Student: The target is the bacterial HTH arsR-type domain-containing protein.
Target sequence: MNAEQQIEKNIIDSTSEFFKILADNTRLHIINLLLDREMFVNDIANALNMTNSSISHQLKKMKDNDVVKSRKDGKEVYYSLNDDHVKSIFLTTIDHIKHSQEGK
Starting binder sequence: DEEVLRAFAALVRELARRRRSARPGLYFFVNRLGVAYLVRRTRRGRERVVLAAEMSITYDPATDEVRFRERDETVRQNARRFIEAARRLD

A model of the two together, with the target as the first chain:
Amino acid sequence: MNAEQQIEKNIIDSTSEFFKILADNTRLHIINLLLDREMFVNDIANALNMTNSSISHQLKKMKDNDVVKSRKDGKEVYYSLNDDHVKSIFLTTIDHIKHSQEGK
Amino acid sequence: DEEVLRAFAALVRELARRRRSARPGLYFFVNRLGVAYLVRRTRRGRERVVLAAEMSITYDPATDEVRFRERDETVRQNARRFIEAARRLD
């Protein structure tokens, strides 16, 4: 197997890991909240009716896997979607699900 | 019940119009998937989401219409939260 074939295999495996991060109900709701605005952790937790520690745990896992990014503003940490690709993947998947349910 | 949703819709229309002004204060935004946001803009132009909820609503700025896909108790509870927050923060 040459180096180009191993790079392609590694990208597929990484893509699999990325989708495993997205395959979680709570993390999908977090993505939905972050589609158009960054948010402070407490506001995310309040919006989902969950504890700050639970949301912080989810955000750390999502950040470690390039689903979200953070920025500090003084003592506060704000989260947003990592990039437009994450947003596009989420919205396209939602559109697909809507069309599938309409066909039924 | 319809009273709280009617009051919320009026609030949405009022605060969504403010978004276009770029002035400091409270304004309202709905994303394409029906997440509602109450946002505070400071005099320096900084914006912070101060309340958000998944409400499955839409707002059309061309017609000034607010539509609810769901009218269940969760939506009503969230509408009350937005009304109370806007009154407290205004």
All structures and effects here are computed: each outcome reflects how a structure prediction model scores the interface, and no experiment has confirmed any of them.
With the starting binder as the reference, what does the Arg32→Ala/Tyr37→Arg mutant do, one mutation in a loop and the other on strand 2?

Tutor: Predicted affinity falls sharply, so the reference stays. In the reference, the binder's Arg32 lies against the target's Leu91 but also near Lys87, a like charge. The binder's Tyr37 uses its side chain to hydrogen-bond the backbone of the target's Leu33. The mutant's pose is too uncertain to show new contacts, and the old ones don't reveal which mutation matters.

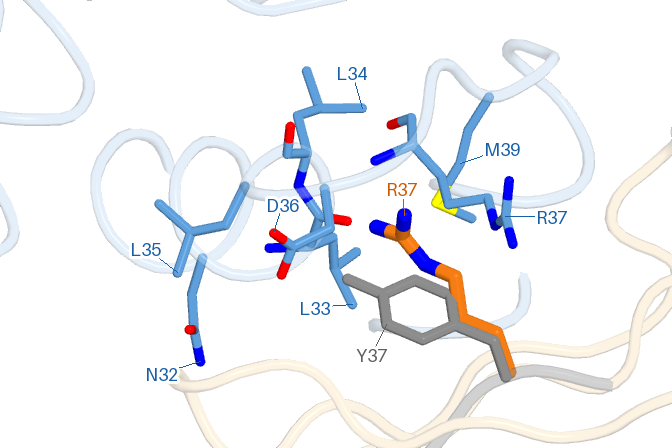
Tyr37→Arg on the binder, modelled onto the reference's pose, with the old side chain gray, the new one orange, and the target's Leu33, Leu35 and Arg37 among the residues in blue. In every panel, a dashed line is a polar contact in that particular model; the text goes by what most predictions agree on, which may be fewer bonds.

Student: What about Gly25→Ala/Tyr27→Phe/Leu33→Gly, two mutations on strand 1 and one in the loop after it?

Tutor: This mutant is computed to be unfavorable, and the reference holds. The binder's Gly25 has no steady contact before or after. Tyr27 gives up a hydrogen bond to the target's Arg37, and Phe27 only grazes that residue. Leu33 packs against the target's Asn32, Leu35, Phe90, Leu91 and Ile94, whereas Gly33 has no side chain to do so. The overall loss of contacts may explain the drop, but no single mutation can be blamed.

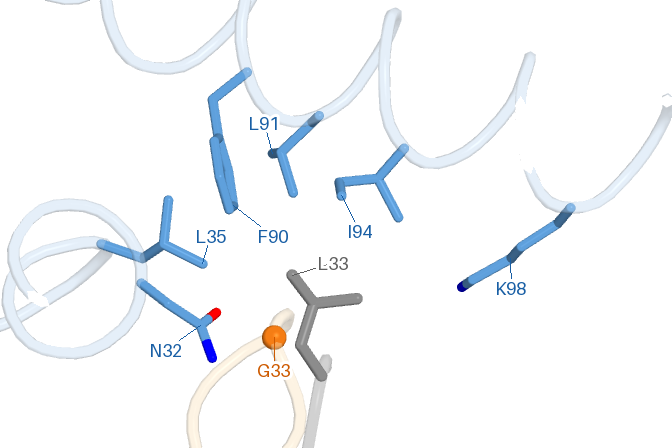
Leu33→Gly on the binder, near the target's Asn32, Leu35, Phe90, Leu91 and Ile94.

Student: And Val49→Tyr/Arg69→Ile/Arg81→Gln, on strand 3, a loop and helix 2?

Tutor: Predicted affinity drops by a large margin; the reference is unchanged. The binder's Val49 packs on the target's Arg37 and Met39. Arg81 only brushes Asn46, and Arg69 has no steady contact. The model is unsure where this mutant sits, so its contacts can't be read. Tyr is much bulkier than Val, and may simply not fit at position 49.

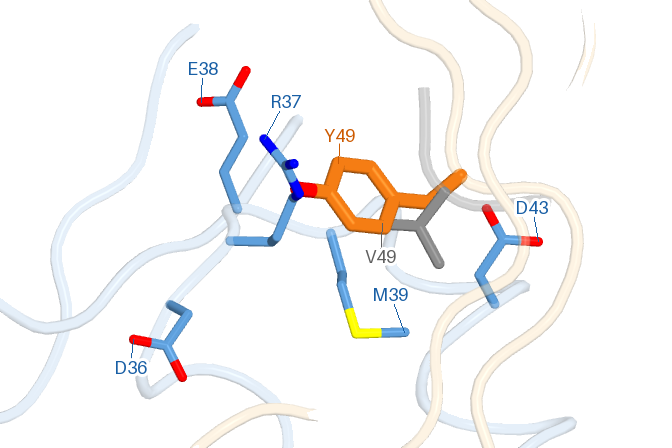
Val49→Tyr on the binder, modelled onto the reference's pose, near the target's Arg37, Met39 and Asp43.

Student: Next on strand 3 is Arg48→Glu/Val50→Asn. How does that mutant fare?

Tutor: It is computed to be strongly unfavorable and isn't carried forward. In the reference, the binder's Arg48 forms salt bridges with the target's Asp43 and Glu76, while Val50 lightly touches Asp43. No reliable pose emerges for the mutant. A likely reason is charge: Glu48 would face two acidic residues and repel them.

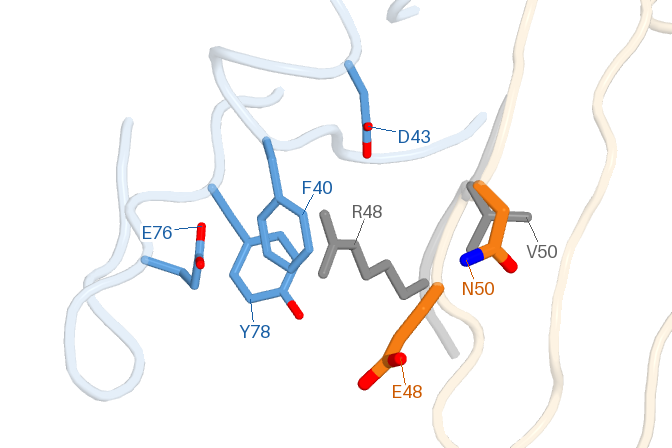
Arg48→Glu and Val50→Asn on the binder, near the target's Phe40, Asp43, Glu76 and Tyr78.

Student: Arg19→His/Glu47→Tyr changes helix 1 and strand 3. Does it help?

Tutor: No, predicted affinity falls, and the reference remains. The binder's Arg19 sits near the target's Arg37, a like charge, while Glu47 forms a salt bridge with that same Arg37. The new contacts can't be read with confidence. Tyr47 carries no negative charge to pair with Arg37, which may outweigh any relief from changing Arg19.

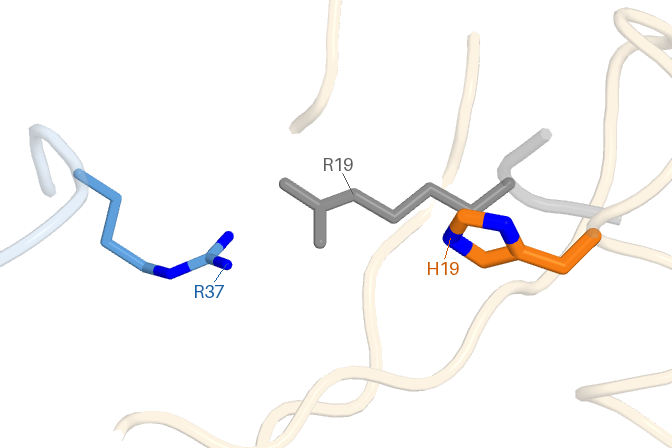
Arg19→His on the binder, near the target's Arg37.

Student: Then Phe29→Tyr/Leu33→Trp puts two aromatic residues on strand 1 and the loop. What happens?

Tutor: Predicted affinity stays about level, so the reference is kept. The binder's Phe29 packs on the target's Asp36; Tyr29 packs on both Asp36 and Arg37 and hydrogen-bonds to them. Trp33 keeps Leu35 and Leu91 and adds Lys87, but loses Asn32, Phe90 and Ile94. Nearby, the binder's Asn31 loses its hydrogen bond to the backbone of the target's Asn32. Gains and losses seem to offset each other.

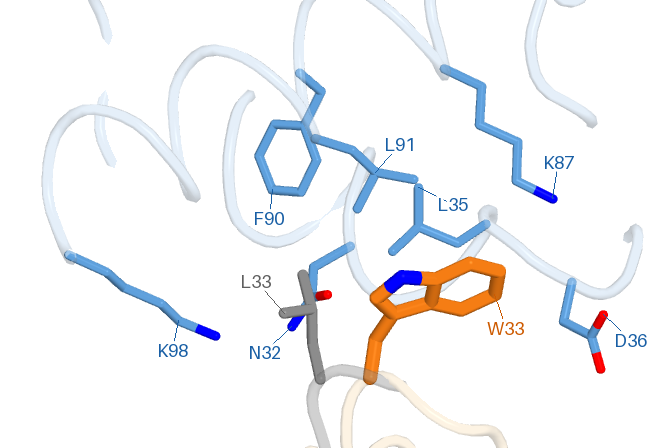
Leu33→Trp on the binder, near the target's Asn32, Leu35, Lys87, Phe90 and Leu91.

Student: How about two acidic replacements on strand 3, Arg46→Asp/Glu54→Asp?

Tutor: The effect is a steep fall in predicted affinity, and the reference stands. The binder's Arg46 forms a salt bridge with the target's Asp73. Glu54 hydrogen-bonds to His29 and Asn32 and packs on His29. The mutant's pose isn't trustworthy enough to describe. Asp46 would probably repel Asp73; Asp54 keeps its charge but is shorter, so its share of the loss is unclear.

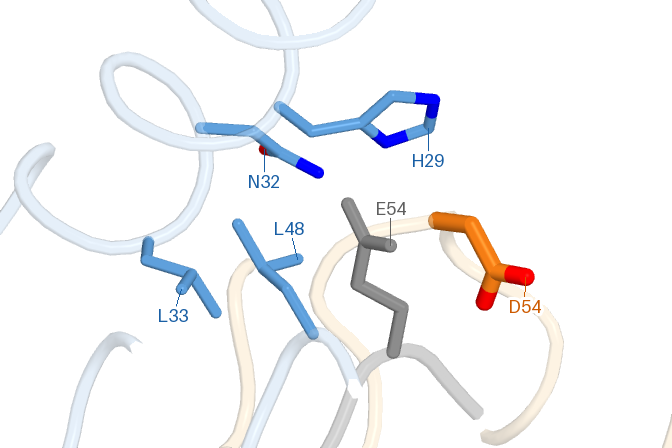
Glu54→Asp on the binder, modelled onto the reference's pose, near the target's His29, Asn32, Leu33 and Leu48.

Student: Asn31→Glu/Glu54→Arg/Gln77→Arg spans strand 1, strand 3 and helix 2. Is it favorable?

Tutor: It is computed to be highly unfavorable, leaving the reference in place. The side chain of the binder's Asn31 hydrogen-bonds to the backbone of the target's Asn32, and Glu54 holds His29 and Asn32. Gln77 has no steady contact. With no dependable pose, the damage can't be assigned, though reversing the charge at position 54 plausibly disrupts those hydrogen bonds.

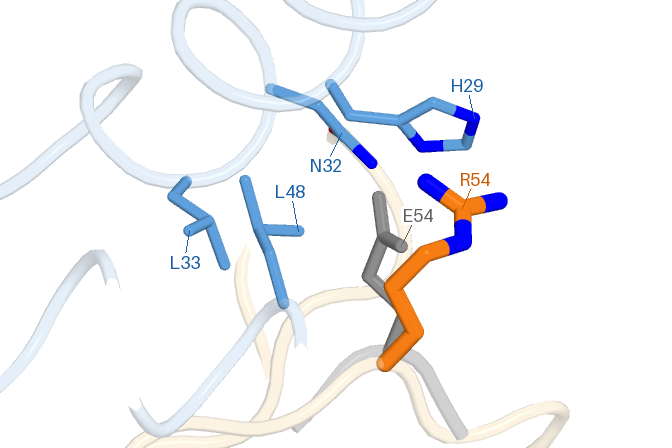
Glu54→Arg on the binder, modelled onto the reference's pose, near the target's His29, Asn32, Leu33 and Leu48.

Student: What does Leu26→Ile/Phe29→Glu do on strand 1?

Tutor: Predicted affinity rises, and this mutant becomes the new reference. The binder's Leu26 has no steady contact, and neither does Ile26. Phe29 packs on the target's Asp36, whereas Glu29 forms a salt bridge with Arg37. That opposite-charge pairing is a reasonable explanation for the gain, although the two mutations come together. Elsewhere, the binder's Arg48 gives up its salt bridge with Glu76 and packs on Tyr78, and Ala52 now packs on Met39.

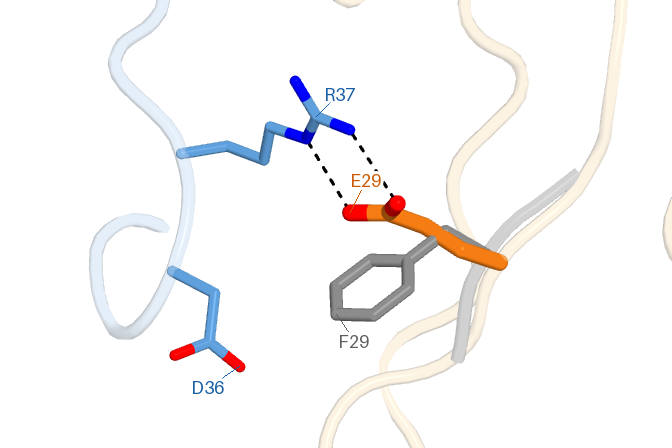
Phe29→Glu on the binder, near the target's Asp36 and Arg37.

Student: Against that new reference, how does Arg32→Gln/Arg46→Glu/Ala52→Ile do, with one mutation in the loop and two on strand 3?

Tutor: Predicted affinity falls heavily, so the reference isn't replaced. The binder's Arg32 packs on the target's Leu91, Arg46 pairs with Asp73, and Ala52 packs on Met39. The mutant's contacts can't be resolved. Putting Glu46 opposite Asp73 again sets like charges together, a probable contributor, but the other two mutations can't be cleared.

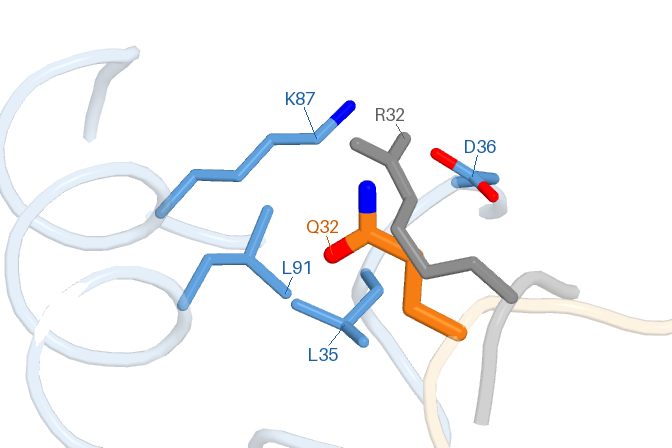
Arg32→Gln on the binder, modelled onto the reference's pose, near the target's Leu35, Asp36, Lys87 and Leu91.

Student: And Val35→Ala/Arg48→Phe/Glu54→Gln, on strands 2 and 3?

Tutor: This one is computed to be very unfavorable; the reference stays. Here the weakened contacts are visible. The binder's Val35 packs on the target's Asn32 and Leu33, but the smaller Ala35 only skims them. Phe48 scarcely meets Tyr78, where Arg48 packed. Gln54 loses the hydrogen bonds to His29 and Asn32, keeping a slight touch on Asn32. A new hydrogen bond from the binder's Asn31 to the target's Asn32 doesn't make up for this. Three weakened positions together fit the size of the drop.

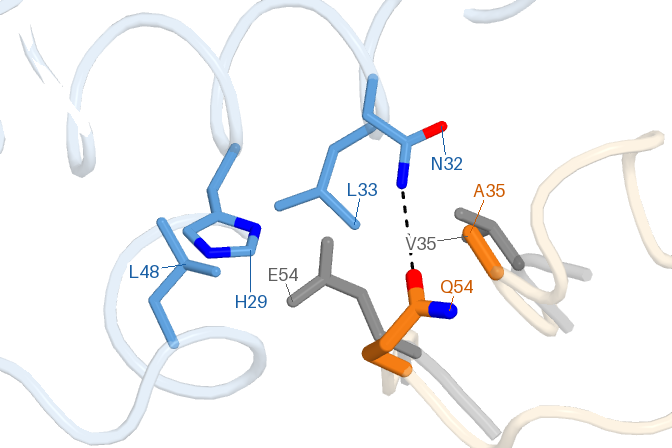
Glu54→Gln and Val35→Ala on the binder, near the target's His29, Asn32, Leu33 and Leu48.

Student: Asn31→Gln/Leu33→Ile/Val49→Leu looks conservative, on strand 1, the loop and strand 3. Is it?

Tutor: Not by the predictions: affinity is modelled to fall drastically, and the reference is retained. The binder's Asn31 hydrogen-bonds to the backbone of the target's Asn32. Leu33 packs on Asn32, Leu35, Phe90 and Ile94, and Val49 on Arg37 and Met39. The model can't place the mutant confidently. Small differences in side-chain size or shape may matter here, but the contacts don't show which.

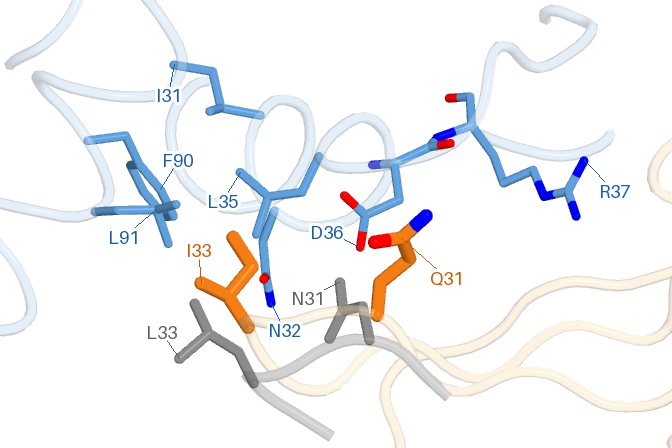
Leu33→Ile and Asn31→Gln on the binder, modelled onto the reference's pose, near the target's Asn32, Leu35, Arg37, Phe90 and Leu91.

Student: What about Glu29→Gln/Arg32→Glu/Val39→Phe, on strand 1, the loop and strand 2?

Tutor: Predicted affinity declines, and the reference is unchanged. The binder's Gln29 still hydrogen-bonds to the target's Arg37 but no longer forms a salt bridge. Glu32 packs on Leu91 as Arg32 did, and Phe39 packs on Arg37 as Val39 did. The binder's Arg48 regains Glu76 but loses its packing on Tyr78. Loss of negative charge at position 29 is the likeliest reason, though it isn't isolated.

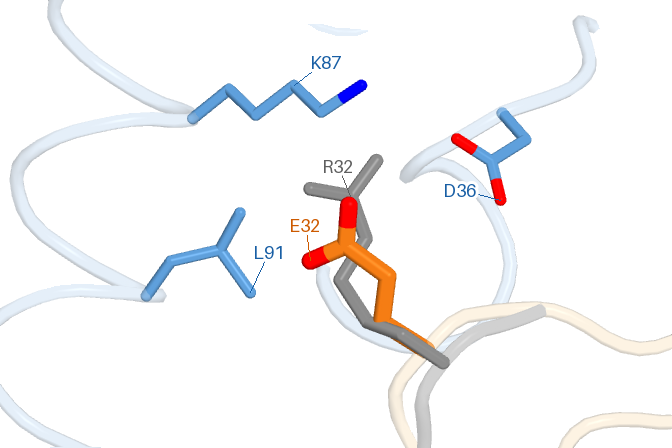
Arg32→Glu on the binder, near the target's Asp36, Lys87 and Leu91.

Student: Leu33→Gly now returns with a different partner, Ala52→Ile on strand 3. How does the pair do?

Tutor: It is computed to be sharply unfavorable, so the reference remains. The binder's Leu33 packs on the target's Asn32, Leu35, Phe90 and Ile94, and Ala52 packs on Met39. No confident placement is available for the mutant. Ile is larger than Ala and may crowd the spot near Met39, but the loss of Leu33's side chain could also contribute.

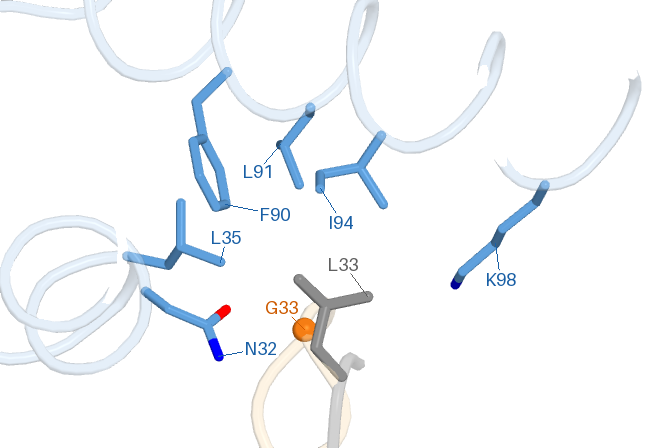
Leu33→Gly on the binder, near the target's Asn32, Leu35, Phe90, Leu91 and Ile94.

Student: Leu33→Gly/Tyr37→Arg/Glu73→Pro combines the loop, strand 2 and helix 2. What is its effect?

Tutor: Predicted affinity increases, and this mutant is the new reference. The backbone of the binder's Gly33 hydrogen-bonds to the target's Asn32. The binder's Arg37 side chain hydrogen-bonds to the backbone of the target's Leu33 and Leu35, where Tyr37 reached only Leu33. It does so despite lying near the target's own Arg37, a like charge. Position 73 has no steady contact either way. The added hydrogen bonds may account for the gain, but credit belongs to the combination.

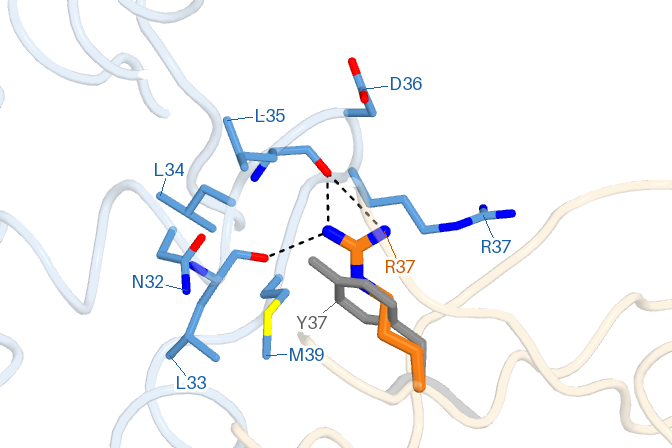
Tyr37→Arg on the binder, near the target's Asn32, Leu33, Leu35, Asp36 and Arg37.

Student: From there, what does Tyr27→Phe/Arg32→Ala do on strand 1 and the loop?

Tutor: It is computed to be favorable and becomes the reference. The binder's Phe27 loses the hydrogen bond to the target's Arg37 and only grazes it. Ala32 lightly touches Leu35 and Leu91, and the positive charge near Lys87 is gone. Relief of that repulsion may help, although the pair isn't separated.

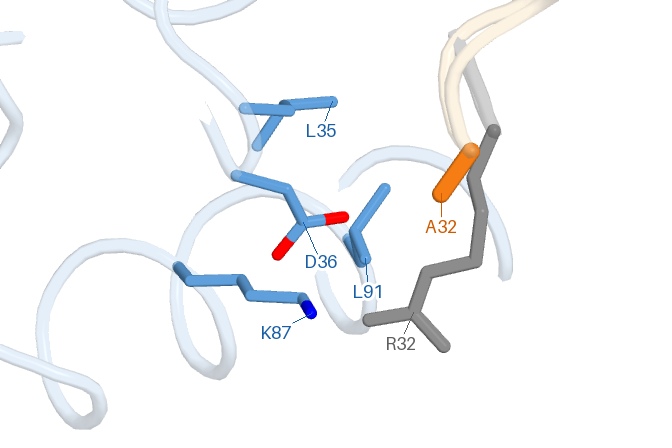
Arg32→Ala on the binder, near the target's Leu35, Asp36, Lys87 and Leu91.

Student: Which design is the overall best?

Tutor: That last mutant, whose predicted affinity is far above the starting binder's.
Final binder sequence: DEEVLRAFAALVRELARRRRSARPGIFFEVNAGGVARLVRRTRRGRERVVLAAEMSITYDPATDEVRFRERDPTVRQNARRFIEAARRLD

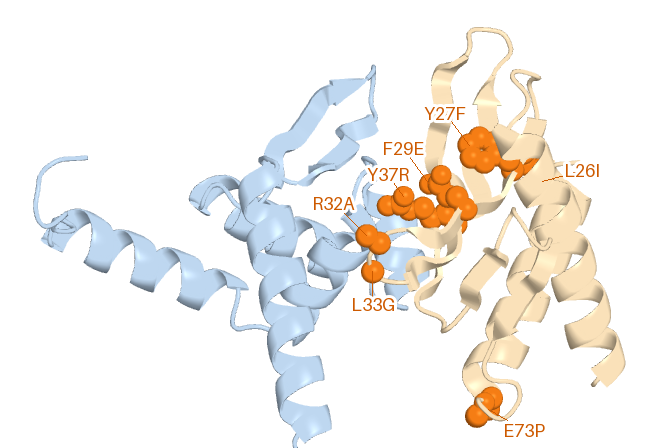
The whole final complex, with the target pale blue, the binder pale orange, and side chains that differ from the start shown as orange spheres.

Student: So what does this target want from a binder?

Tutor: The predictions favor matching its charges. Acidic binder residues at 29 and 47 suit the target's Arg37, and Glu29 is in the final design where Phe, Tyr and Gln are not. Arg46 suits Asp73, and Arg48 suits the Glu76 and Tyr78 area; acidic residues at either position appear only in mutants that fall sharply.

They also favor keeping Glu54 for His29 and Asn32, since Asp, Arg and Gln there all come with large losses. Asn31 suits the backbone of the target's Asn32. Compact Val35 and Val49 suit their packing sites, and Ala52 is safer than Ile. Because those replacements arrive in groups, each lesson is a tendency, not a proven single effect.

Positions 32, 33 and 37 depend on context. Ala32, Gly33 and Arg37 all appear in the final binder, yet each also appears in a mutant that loses predicted affinity. They are best judged together with their neighbors. Above all, the predictions advise against placing like charges opposite the target's acidic residues, or adding bulk at positions 49 and 52.